The target was the DUF7736 domain-containing protein from Marvinvirus.

Target sequence: MNPAPREFDIAVVLSVYYDILLCAFEDYRELLNYMTGHDVAIWEIPRARRLCADALEIQYPILTLPLMPEGFKNDHMHSGKFIRKATKDFGAPLLPVAPIDPGKFVPHGPFEGDAYVKAGS

Starting minibinder: MRLTRRERLIIEDILEMRDWFRRTLSGEQGNALDEGEVRFLREVRREFLRPAGRWLRELRRRLRRR

Modelled complex:
């Protein structure tokens, strides 16, 4: 019996997929850490995000559709409308997410041998 | 003098993350962040820039020695 995948707020999923912050940064990072199985360093985030976004598209093929409206502005009004519509389109406000294949994300940061304080810790 | 593949990837990651902070904290994109989150993200950016800058200075030193 496989354990159920962890659930994430759709705003967090959309933030990782579209590379636009629709959620708290800590939640954005938590999804990246969960999907990669690593404590992703800040500068590794762009590469981690791309891997996670690719995997999210496979898990949720609806993401291949043009869900983000033309002229989208990341302000409270537009982001709120987008999230509400996406919730309706996906059918749920919380989405189960599976991690990426183990080892697909390989850390290559220059922090080996240096103490690195995680942002927000 | 040529960069290794790993060095290129790290540089690209650093530059892309710097650009991400610029876009996210810019009023131009109209991010839906309150002042507390903006202050938090500026601190995160500082914690990123310090070790990234250190690594880039060390890279320059290595390249001069090659």
């Amino acid at each position: 019996m496989n354990p159920a995948p962890r659930e994430f707020d759709i705003a967090v999923v959309l933030s990782v997929y579209y590379d636009i912050l629709l959620c708290a940064f800590e939640d954005y990072r938590e999804l990246l850490n969960y999907m990669t199985g690593h404590d992703v360093a800040i500068w590794e985030i762009p590469r981690a995000r791309r891997l996670c976004a690719d995997a999210l598209e496979i898990q949720y093929p609806i993401l291949t559709l043009p869900l983000m409206p033309e002229g989208f502005k990341n302000d409270h009004m537009h982001s709120g409308k987008f999230i509400r519509k996406a919730t309706k389109d996906f059918g749920a406000p919380l989405l189960p997410v599976a991690p990426i294949d183990p080892g697909k994300f390989v850390p290559h940061g220059p922090f080996e041998g240096d103490a690195y304080v995680k942002a927000g810790s | 003098m040529r960069l290794t593949r790993r060095e290129r990837l790290i540089i690209e990651d650093i530059l892309e993350m710097r650009d991400w902070f610029r876009r996210t904290l810019s009023g131009e994109q109209g991010n839906a962040l309150d002042e507390g989150e903006v202050r938090f993200l500026r601190e995160v950016r500082r914690e990123f820039l310090r070790p990234a800058g250190r690594w880039l200075r060390e890279l320059r030193r290595r390249l001069r020695r090659r």

Both the complex structures and the binding outcomes described here were computed, not measured.

## Candidate 1

The first edit changed binder glutamate 58 to arginine, at a helix 3 position with no stable target contact. Computed binding was essentially unchanged, and the starting design remained the baseline. The arginine hydrogen-bonded to the backbone of target Glu112, apparently with little net benefit.

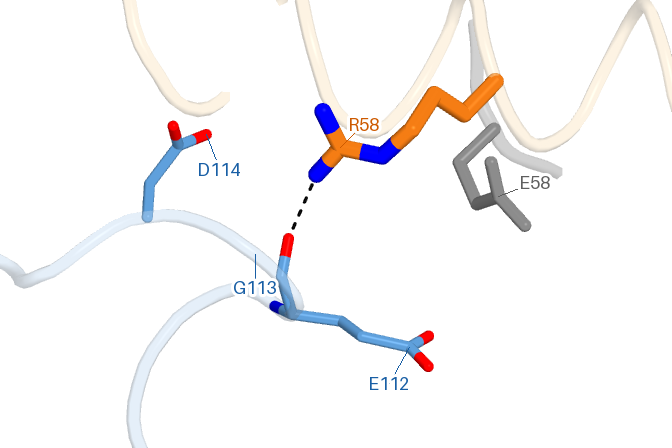
Glutamate 58 to arginine near target Glu112, with the old side chain gray, the new one orange and target residues blue. Throughout, dashed lines are the polar contacts of just the one model drawn; the discussion ignores those that don't recur across predictions.

## Candidate 2

This candidate combined arginine 6 to glutamine, tryptophan 20 to tyrosine, phenylalanine 48 to valine and tryptophan 55 to valine. The arginine had bonded to the target backbone, while the aromatic residues had contacted target Asp19, Leu21, Phe25, Ile42, Trp43 and Pro110. It was a far poorer predicted binder and could not be placed reliably. Shrinking three aromatic side chains probably removed too much packing.

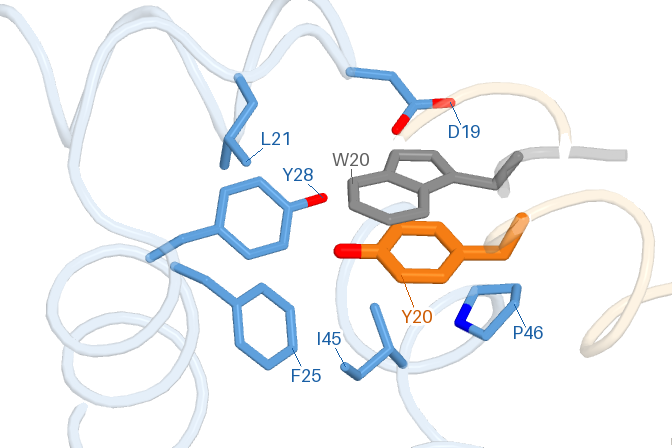
Tryptophan 20 to tyrosine beside target Asp19, Leu21 and Phe25.

## Candidate 3

The edits were arginine 6 to phenylalanine, isoleucine 10 to threonine, glutamate 16 to glutamine and glycine 30 to histidine. The isoleucine had rested against target Trp43, His108 and Pro110, and the glutamate had paired with target Arg50. Computed binding fell sharply. No dependable pose emerged, possibly because hydrophobic packing and a salt bridge were weakened together.

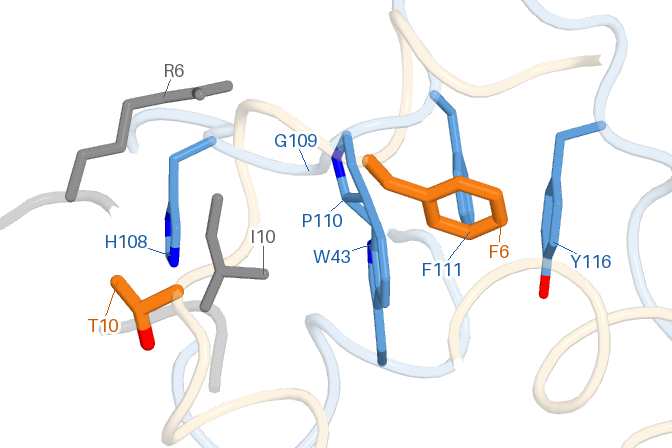
Arginine 6 to phenylalanine and isoleucine 10 to threonine, overlaid on the earlier pose near target Trp43 and His108.

## Candidate 4

Glycine 30, alanine 32 and phenylalanine 40 were each changed to glutamate, alongside arginine 54 to lysine. The alanine had contacted target Asn74, Asp75 and His76, and the phenylalanine target Phe25 and Glu26. These edits were expected to reduce affinity. Binder Glu32 sat near target Asp75 and binder Glu40 lacked a partner, suggesting charge repulsion and lost packing.

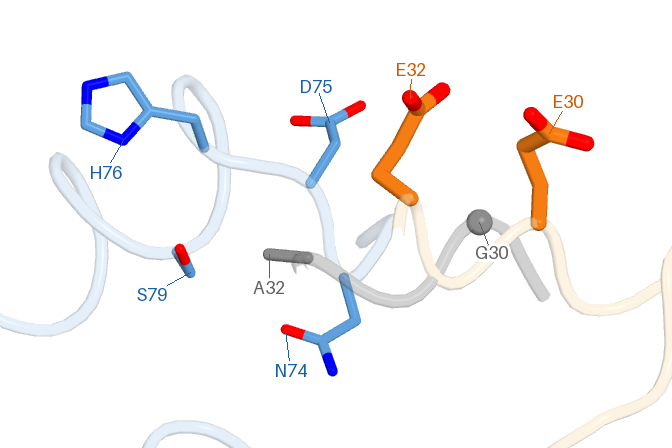
Alanine 32 to glutamate and glycine 30 to glutamate near target Asn74 and Asp75.

## Candidate 5

Tryptophan 55 to valine, tested alone, removed a ring that had lain against target Pro110. Predicted affinity held steady. The valine made no lasting contact, so this packing appeared dispensable, and the edit could not by itself explain candidate 2.

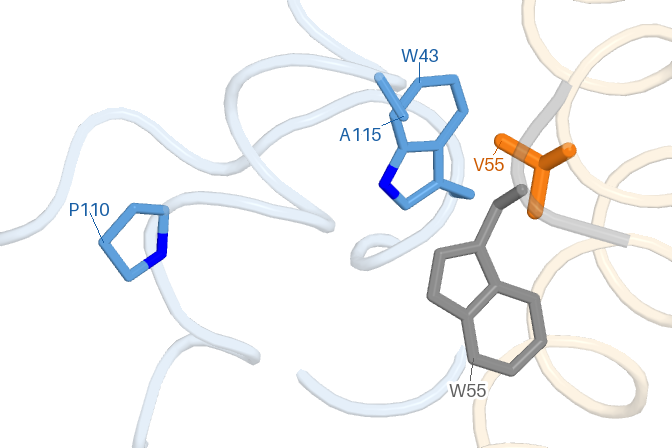
Tryptophan 55 to valine near target Trp43 and Pro110.

## Candidate 6

Glutamate 16 to aspartate shortened the partner of target Pro46 and Arg50, and was paired with glutamate 58 to arginine. The pair was expected neither to help nor to hurt. Aspartate kept both the packing and the salt bridge, suggesting that either acid could reach.

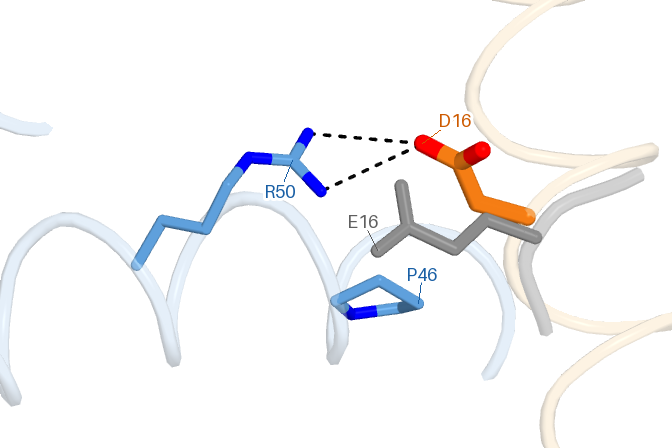
Glutamate 16 to aspartate beside target Pro46 and Arg50.

## Candidate 7

Next came leucine 9 to histidine, isoleucine 10 to arginine, glutamate 37 to phenylalanine and leucine 41 to tryptophan. The isoleucine had packed against target Trp43, while binder Glu37 and Leu41 had engaged target Phe25. Computed binding dropped steeply, leaving no trustworthy pose. Added charge and bulk at hydrophobic sites were plausible causes.

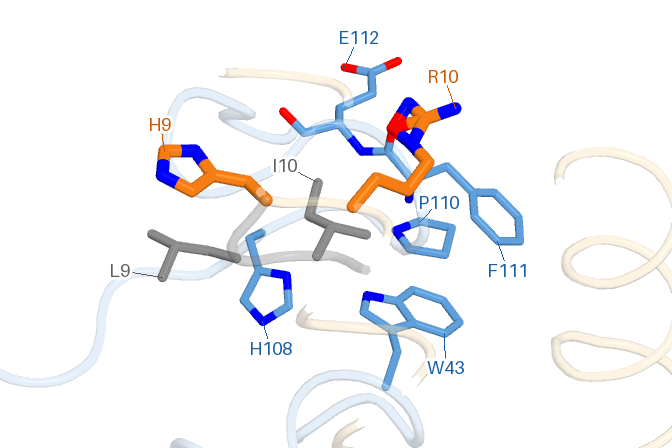
Isoleucine 10 to arginine and leucine 9 to histidine near target Trp43 and His108.

## Candidate 8

Valine 44 to leucine was combined with glutamate 47 to aspartate in helix 3. The valine had touched target Phe25 and Ile42, whereas the glutamate had only grazed target Tyr116 and Val117. This was a better predicted binder and became the baseline. Leucine kept the same partners, perhaps filling the space more fully, while the aspartate had none. Binder Glu28 and Gln29 also gained backbone hydrogen bonds to target Asn74. Neither edit could be credited separately.

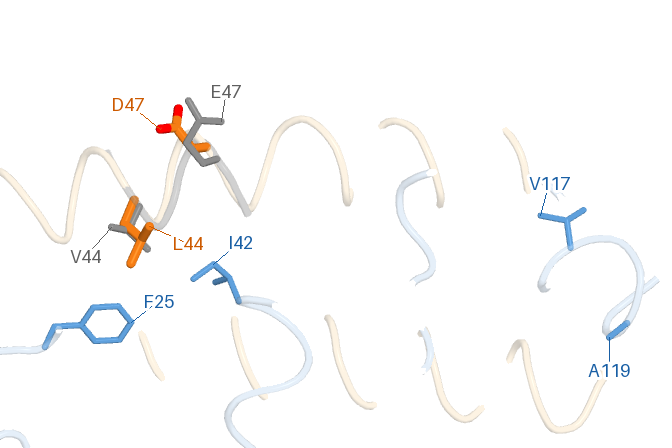
Valine 44 to leucine and glutamate 47 to aspartate with target Phe25, Ile42 and Val117.

## Candidate 9

Proline 51 to aspartate replaced a helix 3 residue lying against target Phe111. The edit was expected to enhance affinity and was carried forward. The aspartate merely brushed target Trp43, but binder Glu58 and Leu59 now reached target Phe111. Because proline interrupts helical hydrogen bonding, its removal may have let the helix settle more favorably.

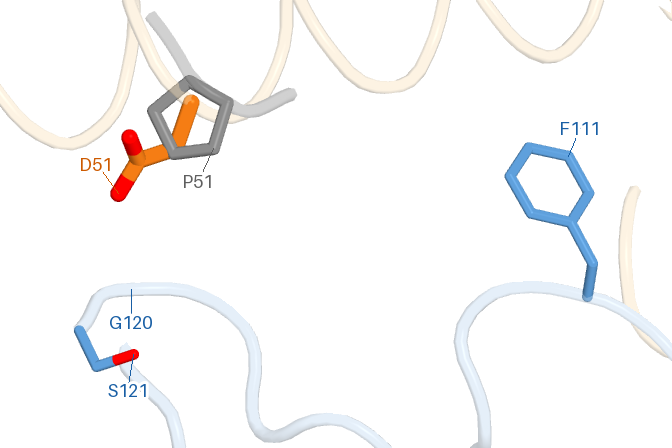
Proline 51 to aspartate near target Phe111.

## Candidate 10

This candidate carried arginine 6 to threonine, phenylalanine 21 to aspartate, alanine 32 to histidine and leucine 44 to tryptophan. The phenylalanine and leucine had shared target Ile42, and the alanine had bonded to target Asn74. Computed binding went down greatly. The binder shifted, with the aspartate unpartnered, the histidine against target Leu22 and the tryptophan reaching target Trp43 and Tyr116. Charge and bulk probably disrupted the original fit.

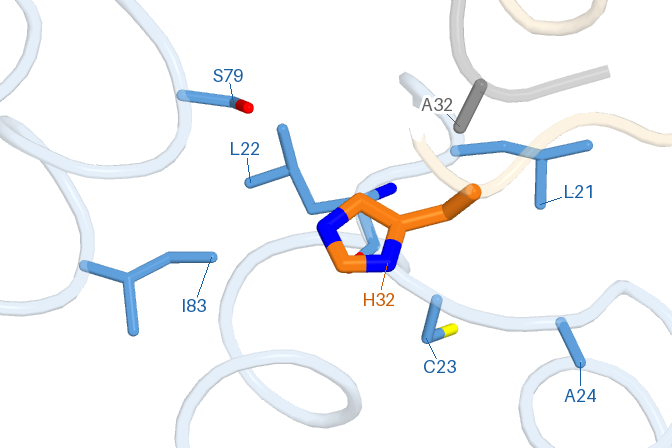
Alanine 32 to histidine near target Leu21 and Leu22, with the old binder overlaid on the new pose.

## Candidate 11

Glutamine 29 to glycine accompanied arginine 54 to alanine. Only the glutamine had made a steady contact, through its backbone to target Asn74. The edits were expected to hurt. Binder positions 28 and 29 both lost their bonds to that asparagine, perhaps because flexible glycine loosened helix 2.

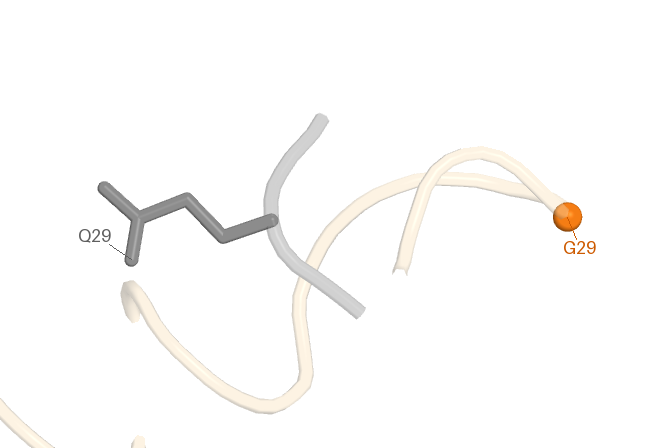
Glutamine 29 to glycine, with the old binder overlaid on the new pose and no target residue near enough to draw.

## Candidate 12

Glutamate 7 to glutamine was paired with aspartate 13 to lysine. The glutamate had skimmed target Phe111, while the aspartate had formed a salt bridge with target Arg47 and a hydrogen bond with target His108. The result was a much poorer predicted binder with no reliable placement. A positive charge facing the arginine was the likeliest cause.

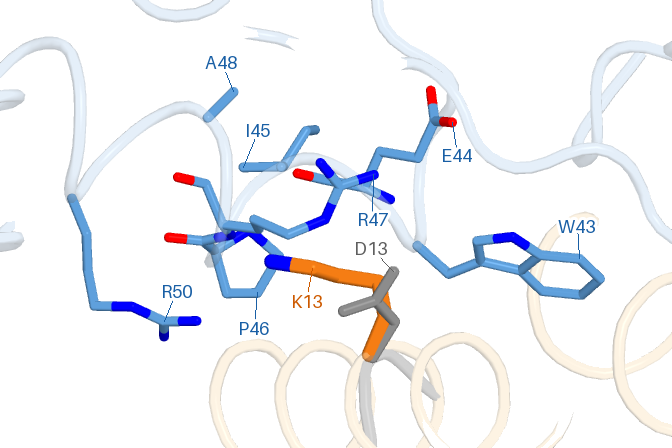
Aspartate 13 to lysine, overlaid on the earlier pose near target Trp43 and Arg47.

## Candidate 13

The edits were glutamate 16 to aspartate, alanine 32 to glycine, phenylalanine 40 to tyrosine and leucine 44 to isoleucine. The old residues' target partners had included Arg50, Asn74, Glu26 and Ile42, respectively. Computed binding went up, and all four edits entered the baseline. Those partners were retained, the tyrosine added a hydrogen bond to target Glu26, and binder Trp20 met target Tyr28. The new hydroxyl offered a plausible explanation, although it was never tested alone.

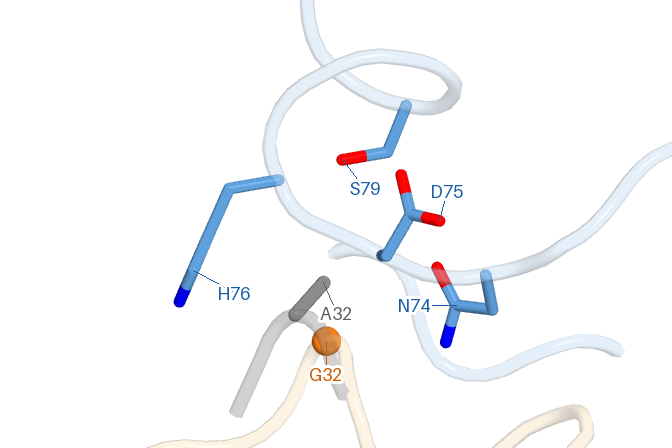
Alanine 32 to glycine beside target Asn74, Asp75 and His76.

## Candidate 14

Leucine 9 to lysine, isoleucine 10 to leucine, aspartate 13 to arginine and phenylalanine 48 to leucine were made together. The last three positions had all touched target Trp43, and the aspartate had paired with target Arg47. The set was expected to reduce affinity severely. The pose moved, and the new arginine lay against target His108 without the salt bridge, again implicating charge reversal.

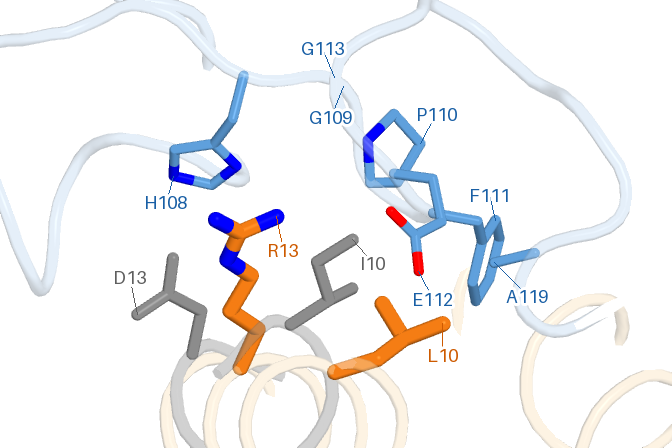
Aspartate 13 to arginine and isoleucine 10 to leucine near target His108 and Pro110.

## Candidate 15

Tryptophan 20 to phenylalanine was joined by glutamate 58 to alanine. The tryptophan had bonded to target Asp19 and packed against target Phe25 and Tyr28; the glutamate had no stable partner in this baseline. Computed binding fell far. In a shifted pose, the phenylalanine retained only target Phe25, probably because its smaller ring cannot donate the indole's hydrogen bond.

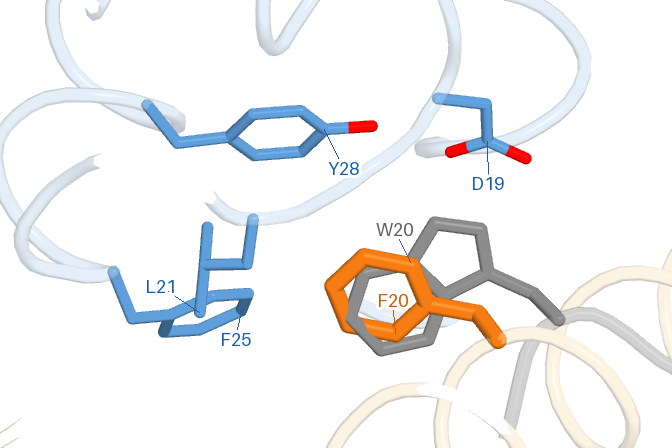
Tryptophan 20 to phenylalanine among target Asp19, Phe25 and Tyr28.

## Candidate 16

Arginine 6 to alanine and leucine 9 to glutamine altered two residues bordering target His108. Predicted affinity stayed about level, and the baseline was kept. The alanine scarcely reached that histidine, but the glutamine packed against it and target Arg47, possibly compensating.

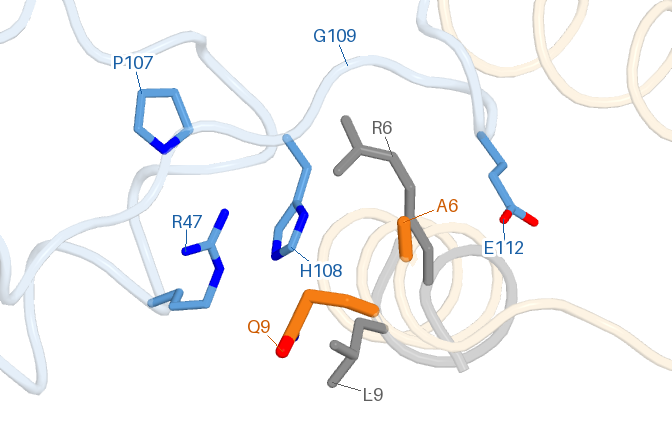
Arginine 6 to alanine and leucine 9 to glutamine near target Arg47 and His108.

## Candidate 17

Isoleucine 10 to methionine came with asparagine 31 to alanine. The isoleucine had contacted target Trp43 and His108, and the asparagine had lightly touched target Asn74 through His76. Computed binding was much the same, and neither edit was retained. Methionine preserved both contacts, suggesting tolerance for a flexible hydrophobic chain, while alanine met target Asp75.

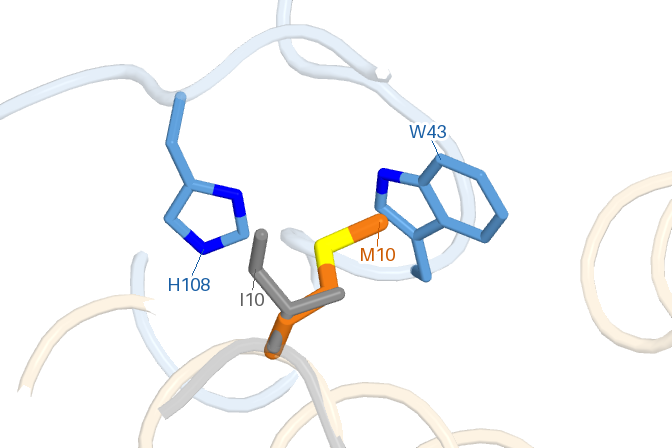
Isoleucine 10 to methionine beside target Trp43 and His108.

## The resulting design

Candidate 13, which inherited the edits of candidates 8 and 9, was the best overall and a far better predicted binder than the starting design.

Final sequence: MRLTRRERLIIEDILDMRDWFRRTLSGEQGNGLDEGEVRYLREIRRDFLRDAGRWLRELRRRLRRR

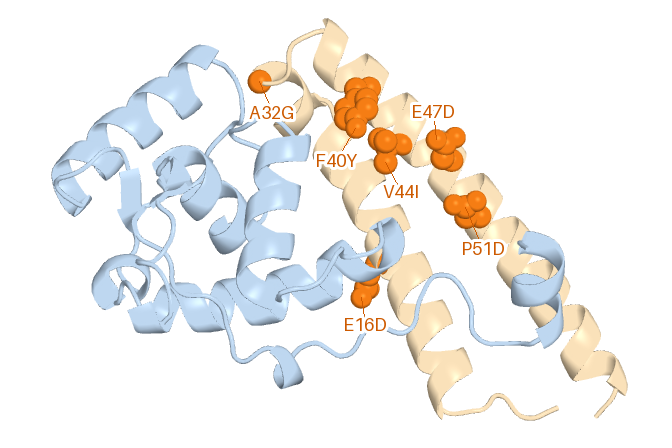
The final complex, with the target pale blue, the binder pale orange and side chains differing from the start as orange spheres.

The predictions favored a hydrophobic core, with binder Ile10, Ile14, Met17, Phe21, Leu41, Ile44 and Phe48 covering target Phe25, Ile42 and Trp43. Around it, they favored binder Asp13 facing target Arg47, either acid at position 16 facing target Arg50, and binder Trp20 and Arg23 engaging target Asp19. The preferred design also had helix 2 backbone bonds to target Asn74, tyrosine at position 40 beside target Glu26, and aspartate instead of proline at 51.

Binder positions 6, 9, 55 and 58 tolerated some change. The features to avoid, inferred from combined edits, were positive charge at 13, smaller rings at 20, polar residues at 10 or 21, smaller side chains at 48, acids at 32 or 40, and glycine at 29.